Designing an antibody Fv against a Staphylococcus aureus tetratricopeptide repeat protein

Target, whose residues appear without a prefix: NIYNKLIRDDMTSGNYDNAQNIVKQTINKNYADDQTYYLSGMIMATINSKSEGMTEWERGLRMFPKSGLLNFELAIANRSLNDDEKALKYVRKALNTDPKNTDYINLEKELTKSNESKNK

Starting Fv, with heavy (HC) and light (LC) chains each numbered sequentially: VH: EVQLQQSGAELARPGASVKLSCKASGYTFTNAMRQWVKQRPGQGLEWIGAISFSNGDTRYIQNFKGKATLTADKSSSTAYMQLSSLASEDSAVYYCARFEFGPRSLTMDYWGQGTSVTVSS VL: DIVMTQSPASLSMAIGEKVTIRCITSTDESLYVNWYQQKPGEPPKLLISEYNKRMPGVPSRFSSSGYGTDFVFTIENMLSEDVADYYCLQVYKLLRTFGGGTKLEIK

This is the structural model for those sequences.
């Protein structure tokens, strides 16, 4: 997706206003995919806040509910908020899409250890 | 393979100014944001600020507002930092670094070798 | 501006022991804390980014974890080559703040 490349180029150059404008254009033209919403959330988490980044990833999941990428980002975000129960649900959805992804596997293992410690 | 090449050591008197440079080269796009970090002898790292090559926007941590001025030359992929009104506490090594783009990471992954600035009376 | 409090300032450990370094941030809105290693005369080197993502070539004995405002960096089974200064870094609203650093030495 050429629009995603342009968004990434702008983020790397620090041109976040233009990156957001391209995100808006990509969505309005119906070219957005799950990577587009991933990048939108990264922009918002970087320039504004974690919660605004999460809002964008949640918006992306409504459009692409099986996205391993978006589910993984929300798993990480919920873990950072100490909500391991939600984090585990999200990473397991990511694993349903890509069961051999080592990042997803590793996060699930860590969250499972943490839940067991809290329950005991 | 991005390389950041910083200018050579500076010796300056109190009250003077120096201008440090940081040139990017490599196989990939070289106009990524450039960031600057200070380290006094035997002390920790201090982030100074960053500059965008695309629009010239700068951002500084409060302690360096008025002390550091960042500029960039897009055509040479070179960032500059001017330090003004030099005092002994400005004696340090100054690093430049850039973002490394990755799927989940916007971090300082490439560093220059550092430039030593010595302010002596 | 945000504050990044890193502890301890120095640490002496024997070979094979577990090293623990902690950073506490003044804001819970940052998703990530990055960890850097710096050896004398060298620029800092990124070891771990984001959620426990080790950079290429970084051994598995290095890890990190964190919740909310508390972040922990761990070296399992310390080796002599791990003698260095260590820093956490936080990003918030396009600004970056290093912790004060931890000097790690062999006991």
């Amino acid at each position: 997706n050429i629009y995603n490349k342009l968004i990434r180029d702008d983020m790397t150059s620090g041109n976040y206003d233009n990156a957001q404008n391209i995100v808006k254009q990509t969505i309005n033209k119906n070219y957005a995919d799950d990577q587009t919403y991933y990048l939108s959330g990264m922009i918002m988490a970087t320039i504004n806040s974690k919660s605004e980044g999460m809002t964008e990833w949640e918006r992306g999941l409504r459009m692409f509910p099986k996205s391993g990428l978006l589910n993984f980002e929300l798993a990480i975000a919920n873990r950072s908020l100490n909500d391991d129960e939600k984090a585990l649900k999200y990473v397991r959805k990511a694993l349903n899409t890509d069961p051999k992804n080592t990042d997803y596997i590793n996060l699930e293992k860590e969250l499972t250890k943490s839940n067991e410690s809290k329950n005991k | 393979e991005v390389q950041l090449q910083q200018s050579g050591a500076e010796l300056a008197r109190p009250g003077a100014s120096v201008k440090l440079s940081c040139k990017a080269s490599g196989y990939t796009f070289t106009n990524a944001m450039r960031q600057w970090v200070k380290q006094r002898p035997g002390q920790g790292l201090e982030w100074i600020g960053a500059i965008s090559f695309s629009n010239g926007d700068t951002r500084y941590i409060q302690n360096f507002k008025g002390k550091a001025t960042l500029t960039a030359d897009k055509s040479s992929s070179t960032a500059y930092m001017q330090l003004s009104s030099l005092a002994s506490e400005d004696s340090a090594v100054y690093y430049c670094a850039r973002f490394e783009f990755g799927p989940r990471s916007l971090t300082m992954d490439y560093w220059g070798q550092g430039t030593s600035v010595t302010v002596s009376s | 501006d945000i504050v990044m409090t890193q502890s301890p300032a120095s640490l002496s450990m024997a070979i094979g022991e577990k090293v623990t370094i902690r950073c506490i941030t003044s804001t819970d809105e940052s998703l990530y804390v990055n960890w850097y290693q710096q050896k004398p005369g060298e620029p800092p080197k990124l070891l771990i980014s984001e959620y426990n993502k080790r950079m290429p070539g970084v051994p598995s004995r290095f890890s990190s974890s964190g919740y909310g405002t508390d972040f922990v960096f761990t070296i399992e089974n310390m080796l002599s080559e791990d003698v260095a200064d260590y820093y956490c870094l936080q990003v918030y609203k396009l600004l970056r703040t290093f912790g004060g650093g931890t000097k790690l030495e062999i006991k």

None of these binders has been made or tested, and all structures and binding effects are predictions.

1. What happens with HC E100V, which replaces a CDR-H3 glutamate that has no steady target contact? Prediction: the candidate ties with the starting template, which stays. The valine only grazes T12, apparently too little to matter.

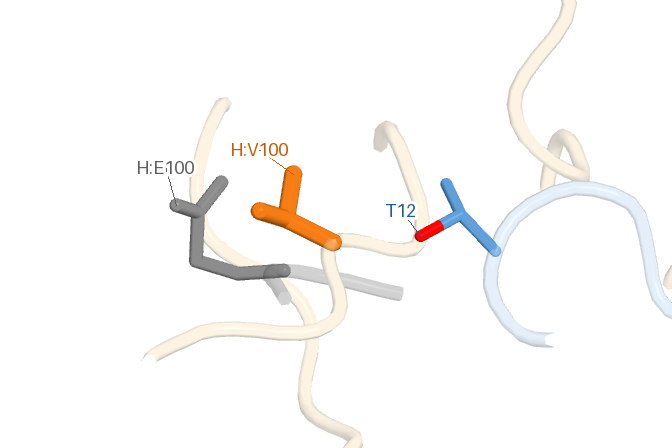
HC E100V near T12, with the old side chain gray, the new one orange and target residues blue. Dashes in these pictures mark polar contacts in a single prediction; the text counts only contacts that most of the models share.

2. HC F29 brushes S13, LC Y51 rests on I76, and LC K93 skims T46, I47 and N48. How does HC F29L + LC Y51H + LC K93R fare? Prediction: it performs on a par with the template, which remains. Histidine keeps the I76 contact, leucine grazes D9 and T12, and arginine hydrogen-bonds to the N48 backbone, for no net gain.

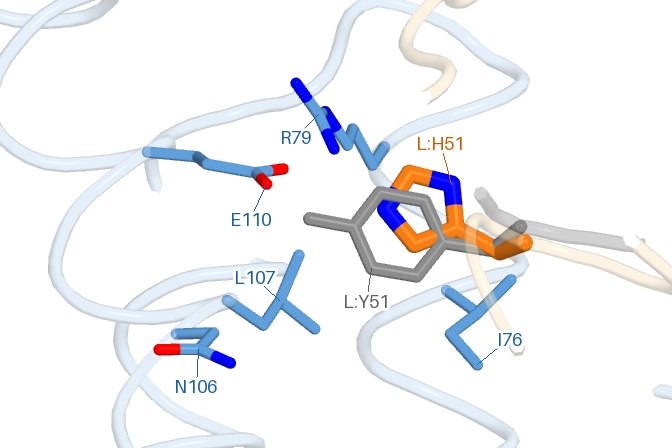
LC Y51H with I76, R79, N106, L107 and E110.

3. HC M33 bonds backbone to backbone with T12 and lies against S13 and G14. LC Y51 meets I76, LC K53 salt-bridges D103, and LC V91 has no steady partner. What follows from HC M33P + LC Y51R + LC K53N + LC V91D? Prediction: this candidate badly underperforms in silico and is dropped. No reliable complex emerges. Proline lacks a backbone NH and asparagine cannot form a salt bridge, so either could contribute.

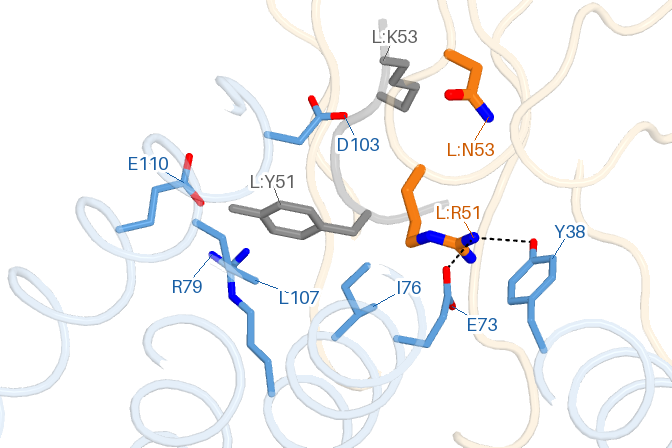
LC Y51R + LC K53N with Y38, E73, I76, R79 and D103.

4. HC R104 hydrogen-bonds to Y38 through its backbone and leans on F72. What does HC R104Y do? Prediction: the result is about even, and the template stands. Tyrosine keeps the bond and lies against Y38 and L69, suggesting that another large side chain can serve in this setting.

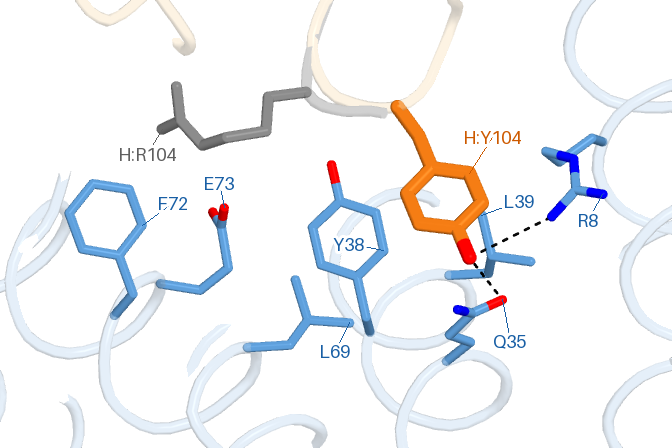
HC R104Y with Y38, L69, F72 and E73.

5. Next door, HC P103 also makes a backbone hydrogen bond to Y38. How does HC P103W compare? Prediction: it outperforms the template in silico and replaces it. Tryptophan trades that bond for contact with F72 and D103, where its broad ring probably buries more surface.

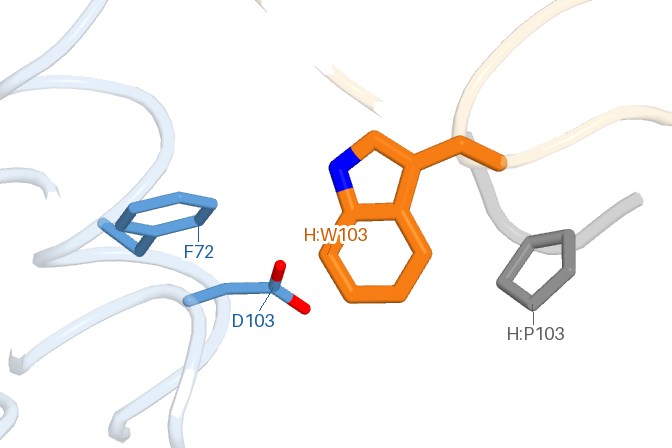
HC P103W with F72 and D103, the old binder laid onto the new pose.

6. HC S54 hydrogen-bonds to N15, HC F99 grazes T12, and LC V91 lacks steady contact. What comes of HC S54A + HC F99Y + LC V91N? Prediction: the trio outperforms in silico and is carried forward. The new residues make only light contacts, but HC F101 gains L39 and LC E29 gains S49. The benefit may be indirect and cannot be assigned to one change.

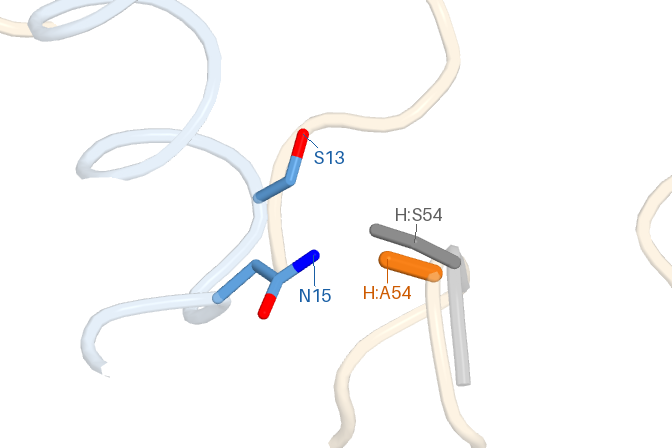
HC S54A with S13 and N15.

7. What about HC F29S + HC M108K + LC R96F, at positions with no steady hold on the target? Prediction: the candidate draws level, leaving the template in place. The replacements make no lasting contact either, and gains elsewhere, at R8, T12 and T46, bring no advantage.

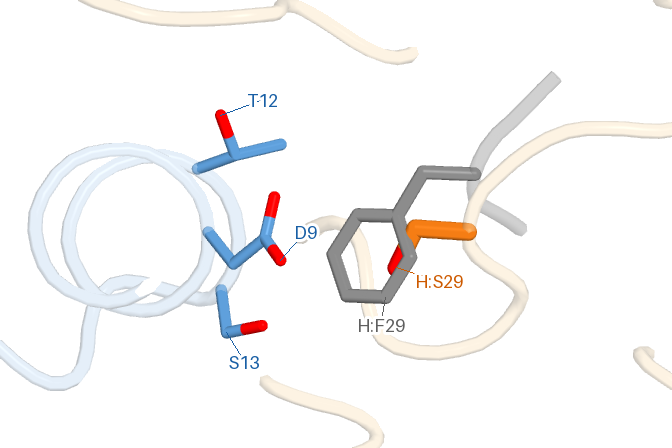
HC F29S with D9, T12 and S13.

8. HC S52 bonds to the S13 backbone, HC F101 sits against R8, M11 and L39, HC R104 holds Y38 and salt-bridges E73, and LC K53 brushes D103. What is the effect of HC S52T + HC F101L + HC R104A + LC K53G? Prediction: it underperforms in silico by a wide margin and is discarded. The model finds no dependable binding arrangement, perhaps because several contacting side chains shrink at once.

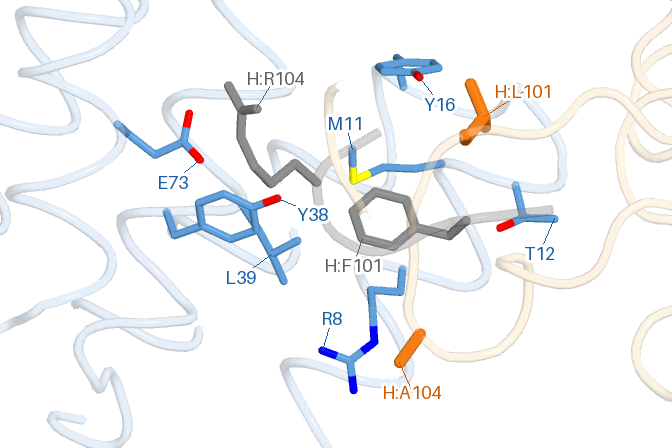
HC F101L + HC R104A with R8, M11, Y38, L39 and E73, the variant laid onto the earlier pose.

9. HC M33 lines T12 through G14, HC F101 covers R8, M11 and L39, and LC L94 nestles against Y16, T46 and I47. How does HC M33V + HC F101W + LC L94F do? Prediction: the template stays, as the candidate severely underperforms in silico. Its placement is uncertain, so contacts offer no explanation, though larger rings might crowd these sites.

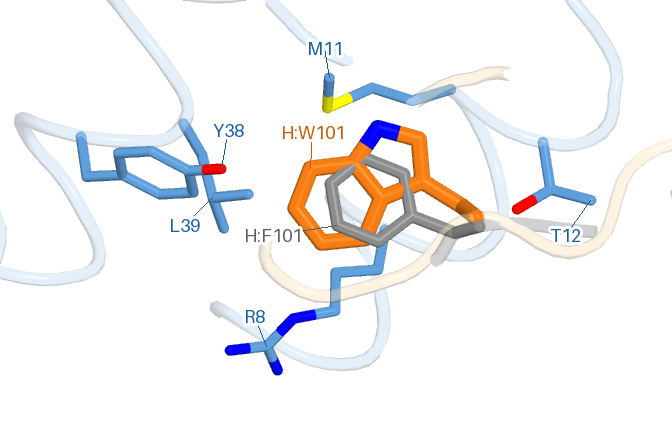
HC F101W with R8, M11, T12, Y38 and L39.

10. With HC R104 still engaging Y38 and E73, what does HC R104V alone do? Prediction: it underperforms in silico and is set aside. Valine merely brushes T12, and HC F101 loses R8 and L39 while other residues gain D9, G14 and N15. Since tyrosine was tolerated earlier, reach may matter more than charge.

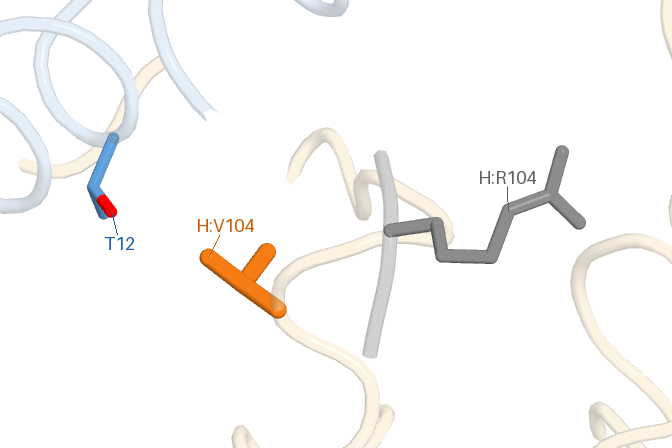
HC R104V with T12, the old binder laid onto the new pose.

11. LC N52 skims D103 and N106, while HC G102 and LC R96 have no steady partners. Where does HC G102D + LC N52V + LC R96F land? Prediction: it outperforms in silico, becoming the template. Of the new residues, only valine reaches the target, grazing F72. HC F29 settles on D9 and HC Y99 on T12, while HC R104 loses its Y38 bond. These shifts do not clearly explain the gain.

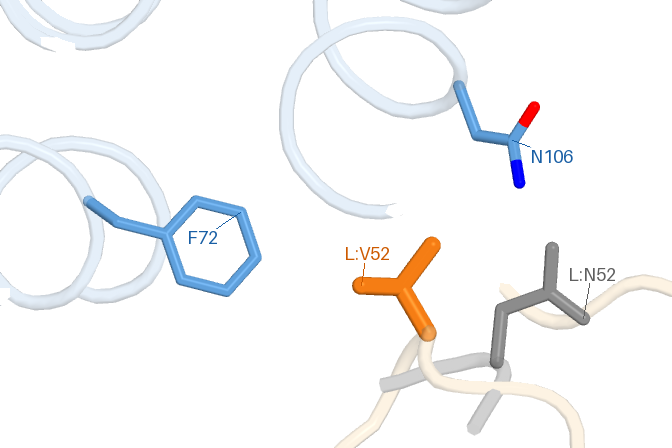
LC N52V with F72 and N106.

12. HC Y99 rests on T12, HC F101 on R8, M11, L39 and M42, and HC L106 on M42, while LC R54 grazes N106. What results from HC Y99L + HC F101W + HC L106F + LC R54G? Prediction: the candidate heavily underperforms in silico and is not kept. Leucine retains T12, tryptophan swaps L39 for Y38, phenylalanine moves to M11, and glycine loses contact. HC R59 loses its bond to G14, and HC R104 the salt bridge it now makes with D103. Bulkier rings may displace the loop.

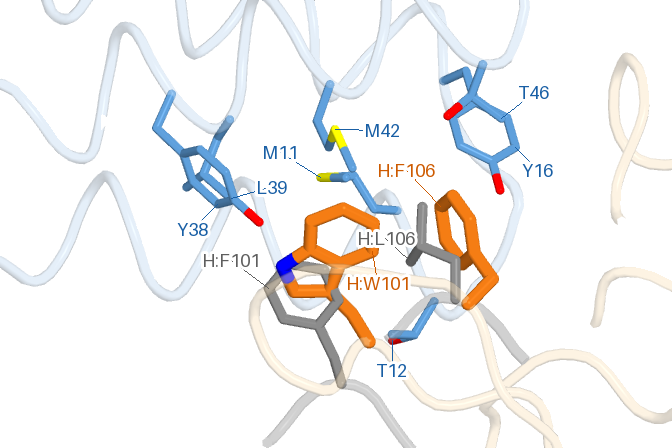
HC F101W + HC L106F with M11, Y38, L39 and M42.

13. HC F29 now lies on D9 and T12 and LC Y51 on I76 and R79, whereas HC W103 and LC V33 lack steady contact. How does HC F29S + HC W103P + LC V33I + LC Y51T perform? Prediction: it outperforms in silico and takes over as template. No new residue holds the target, but HC L106 gains T12, and LC L31 and LC V52 gain I76. Removing large rings may let these aliphatic residues approach more closely.

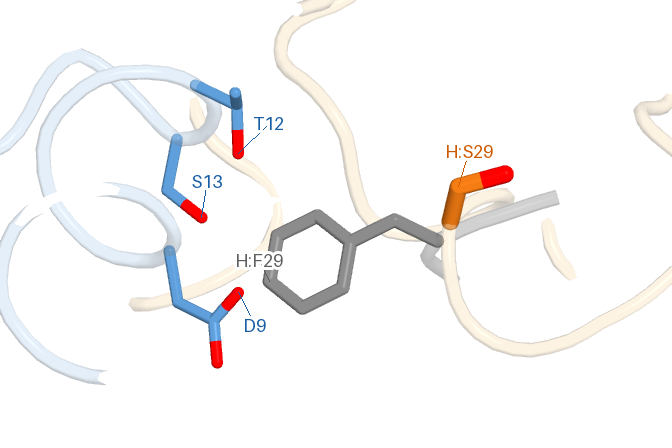
HC F29S with D9, T12 and S13.

14. HC R104 pairs with D103, LC L31 contacts K50, W57 and I76, LC E50 sits near the like-charged E73, and LC Y92 lies on T46 and N48, bonding to the latter's backbone. What happens with HC R104Y + LC L31V + LC E50D + LC Y92V? Prediction: it greatly underperforms in silico, so the template holds. Tyrosine makes a backbone bond to Y38, but the shortened LC residues all lose contact, probably for lack of reach. HC bonds to G14 and Y16 also vanish.

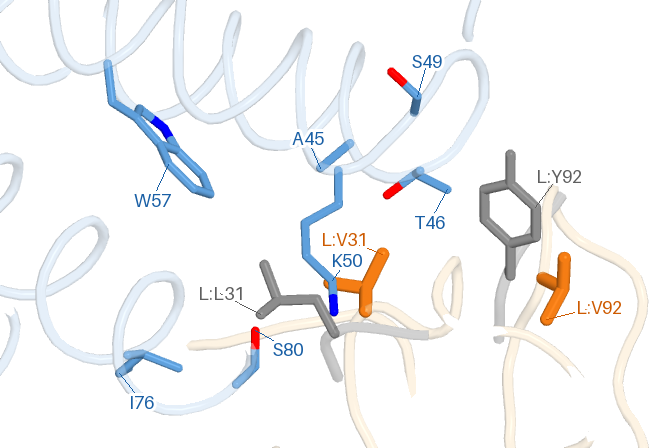
LC L31V + LC Y92V with T46, K50, W57 and I76.

15. HC R104 pairs with D103, LC N91 brushes T46, and LC K93 bonds to the T46 and I47 backbones while resting on I47. How does HC R104Y + LC N91H + LC K93N compare? Prediction: this candidate underperforms in silico and is left behind. Tyrosine only grazes Y38, histidine skims T46, and asparagine keeps just the T46 bond. Losing the salt bridge, the hold on I47, or both may be responsible.

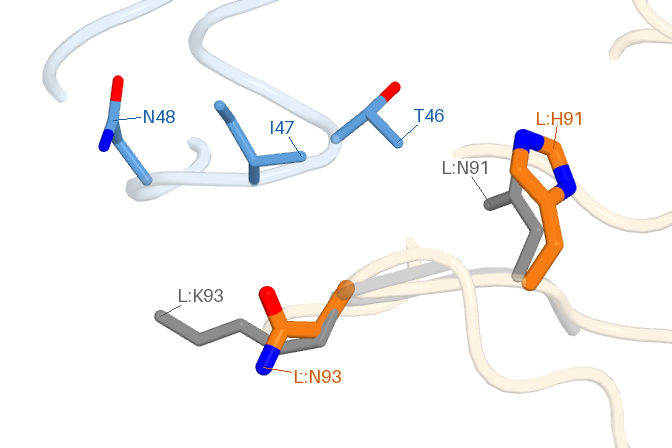
LC K93N + LC N91H with T46, I47 and N48.

The best design is candidate 13, which far outperforms the start in silico and has a confidently modelled interface.

Its sequence: VH: EVQLQQSGAELARPGASVKLSCKASGYTSTNAMRQWVKQRPGQGLEWIGAISFANGDTRYIQNFKGKATLTADKSSSTAYMQLSSLASEDSAVYYCARYEFDPRSLTMDYWGQGTSVTVSS VL: DIVMTQSPASLSMAIGEKVTIRCITSTDESLYINWYQQKPGEPPKLLISETVKRMPGVPSRFSSSGYGTDFVFTIENMLSEDVADYYCLQNYKLLFTFGGGTKLEIK

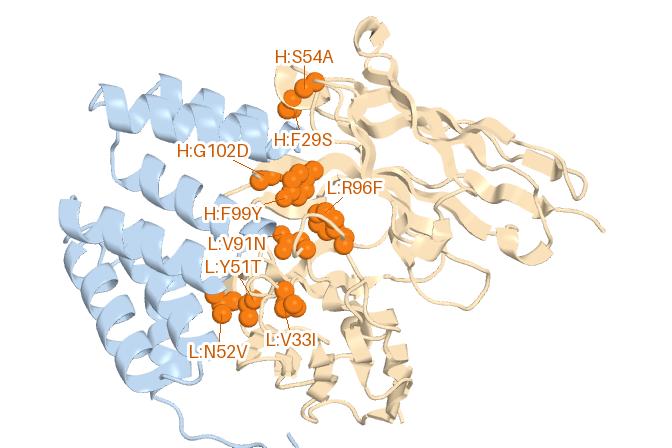
The final complex, target pale blue and binder pale orange, with side chains that differ from the start as orange spheres.

Along R8 through Y16, the predictions favor backbone hydrogen bonds from HC M33, HC S52 and HC R59, tyrosine at HC 99 bonding to Y16, and moderately sized hydrophobic groups at HC F101 and HC L106 against M11 and T12. Around T46 through K50, they favor aromatic LC Y92, long LC K93 and aliphatic LC L94. LC L31 and LC V52 cover the nonpolar W57, F72 and I76, while LC Y32 bonds to E73, LC Y67 to R79 and D84, and HC R104 pairs with D103.

The clearest thing to avoid is a short side chain such as valine at HC 104. Replacing HC M33 or HC F101, or shortening LC L31, LC K53, LC Y92 or LC K93, is also predicted to be risky, though these changes appear only in combinations.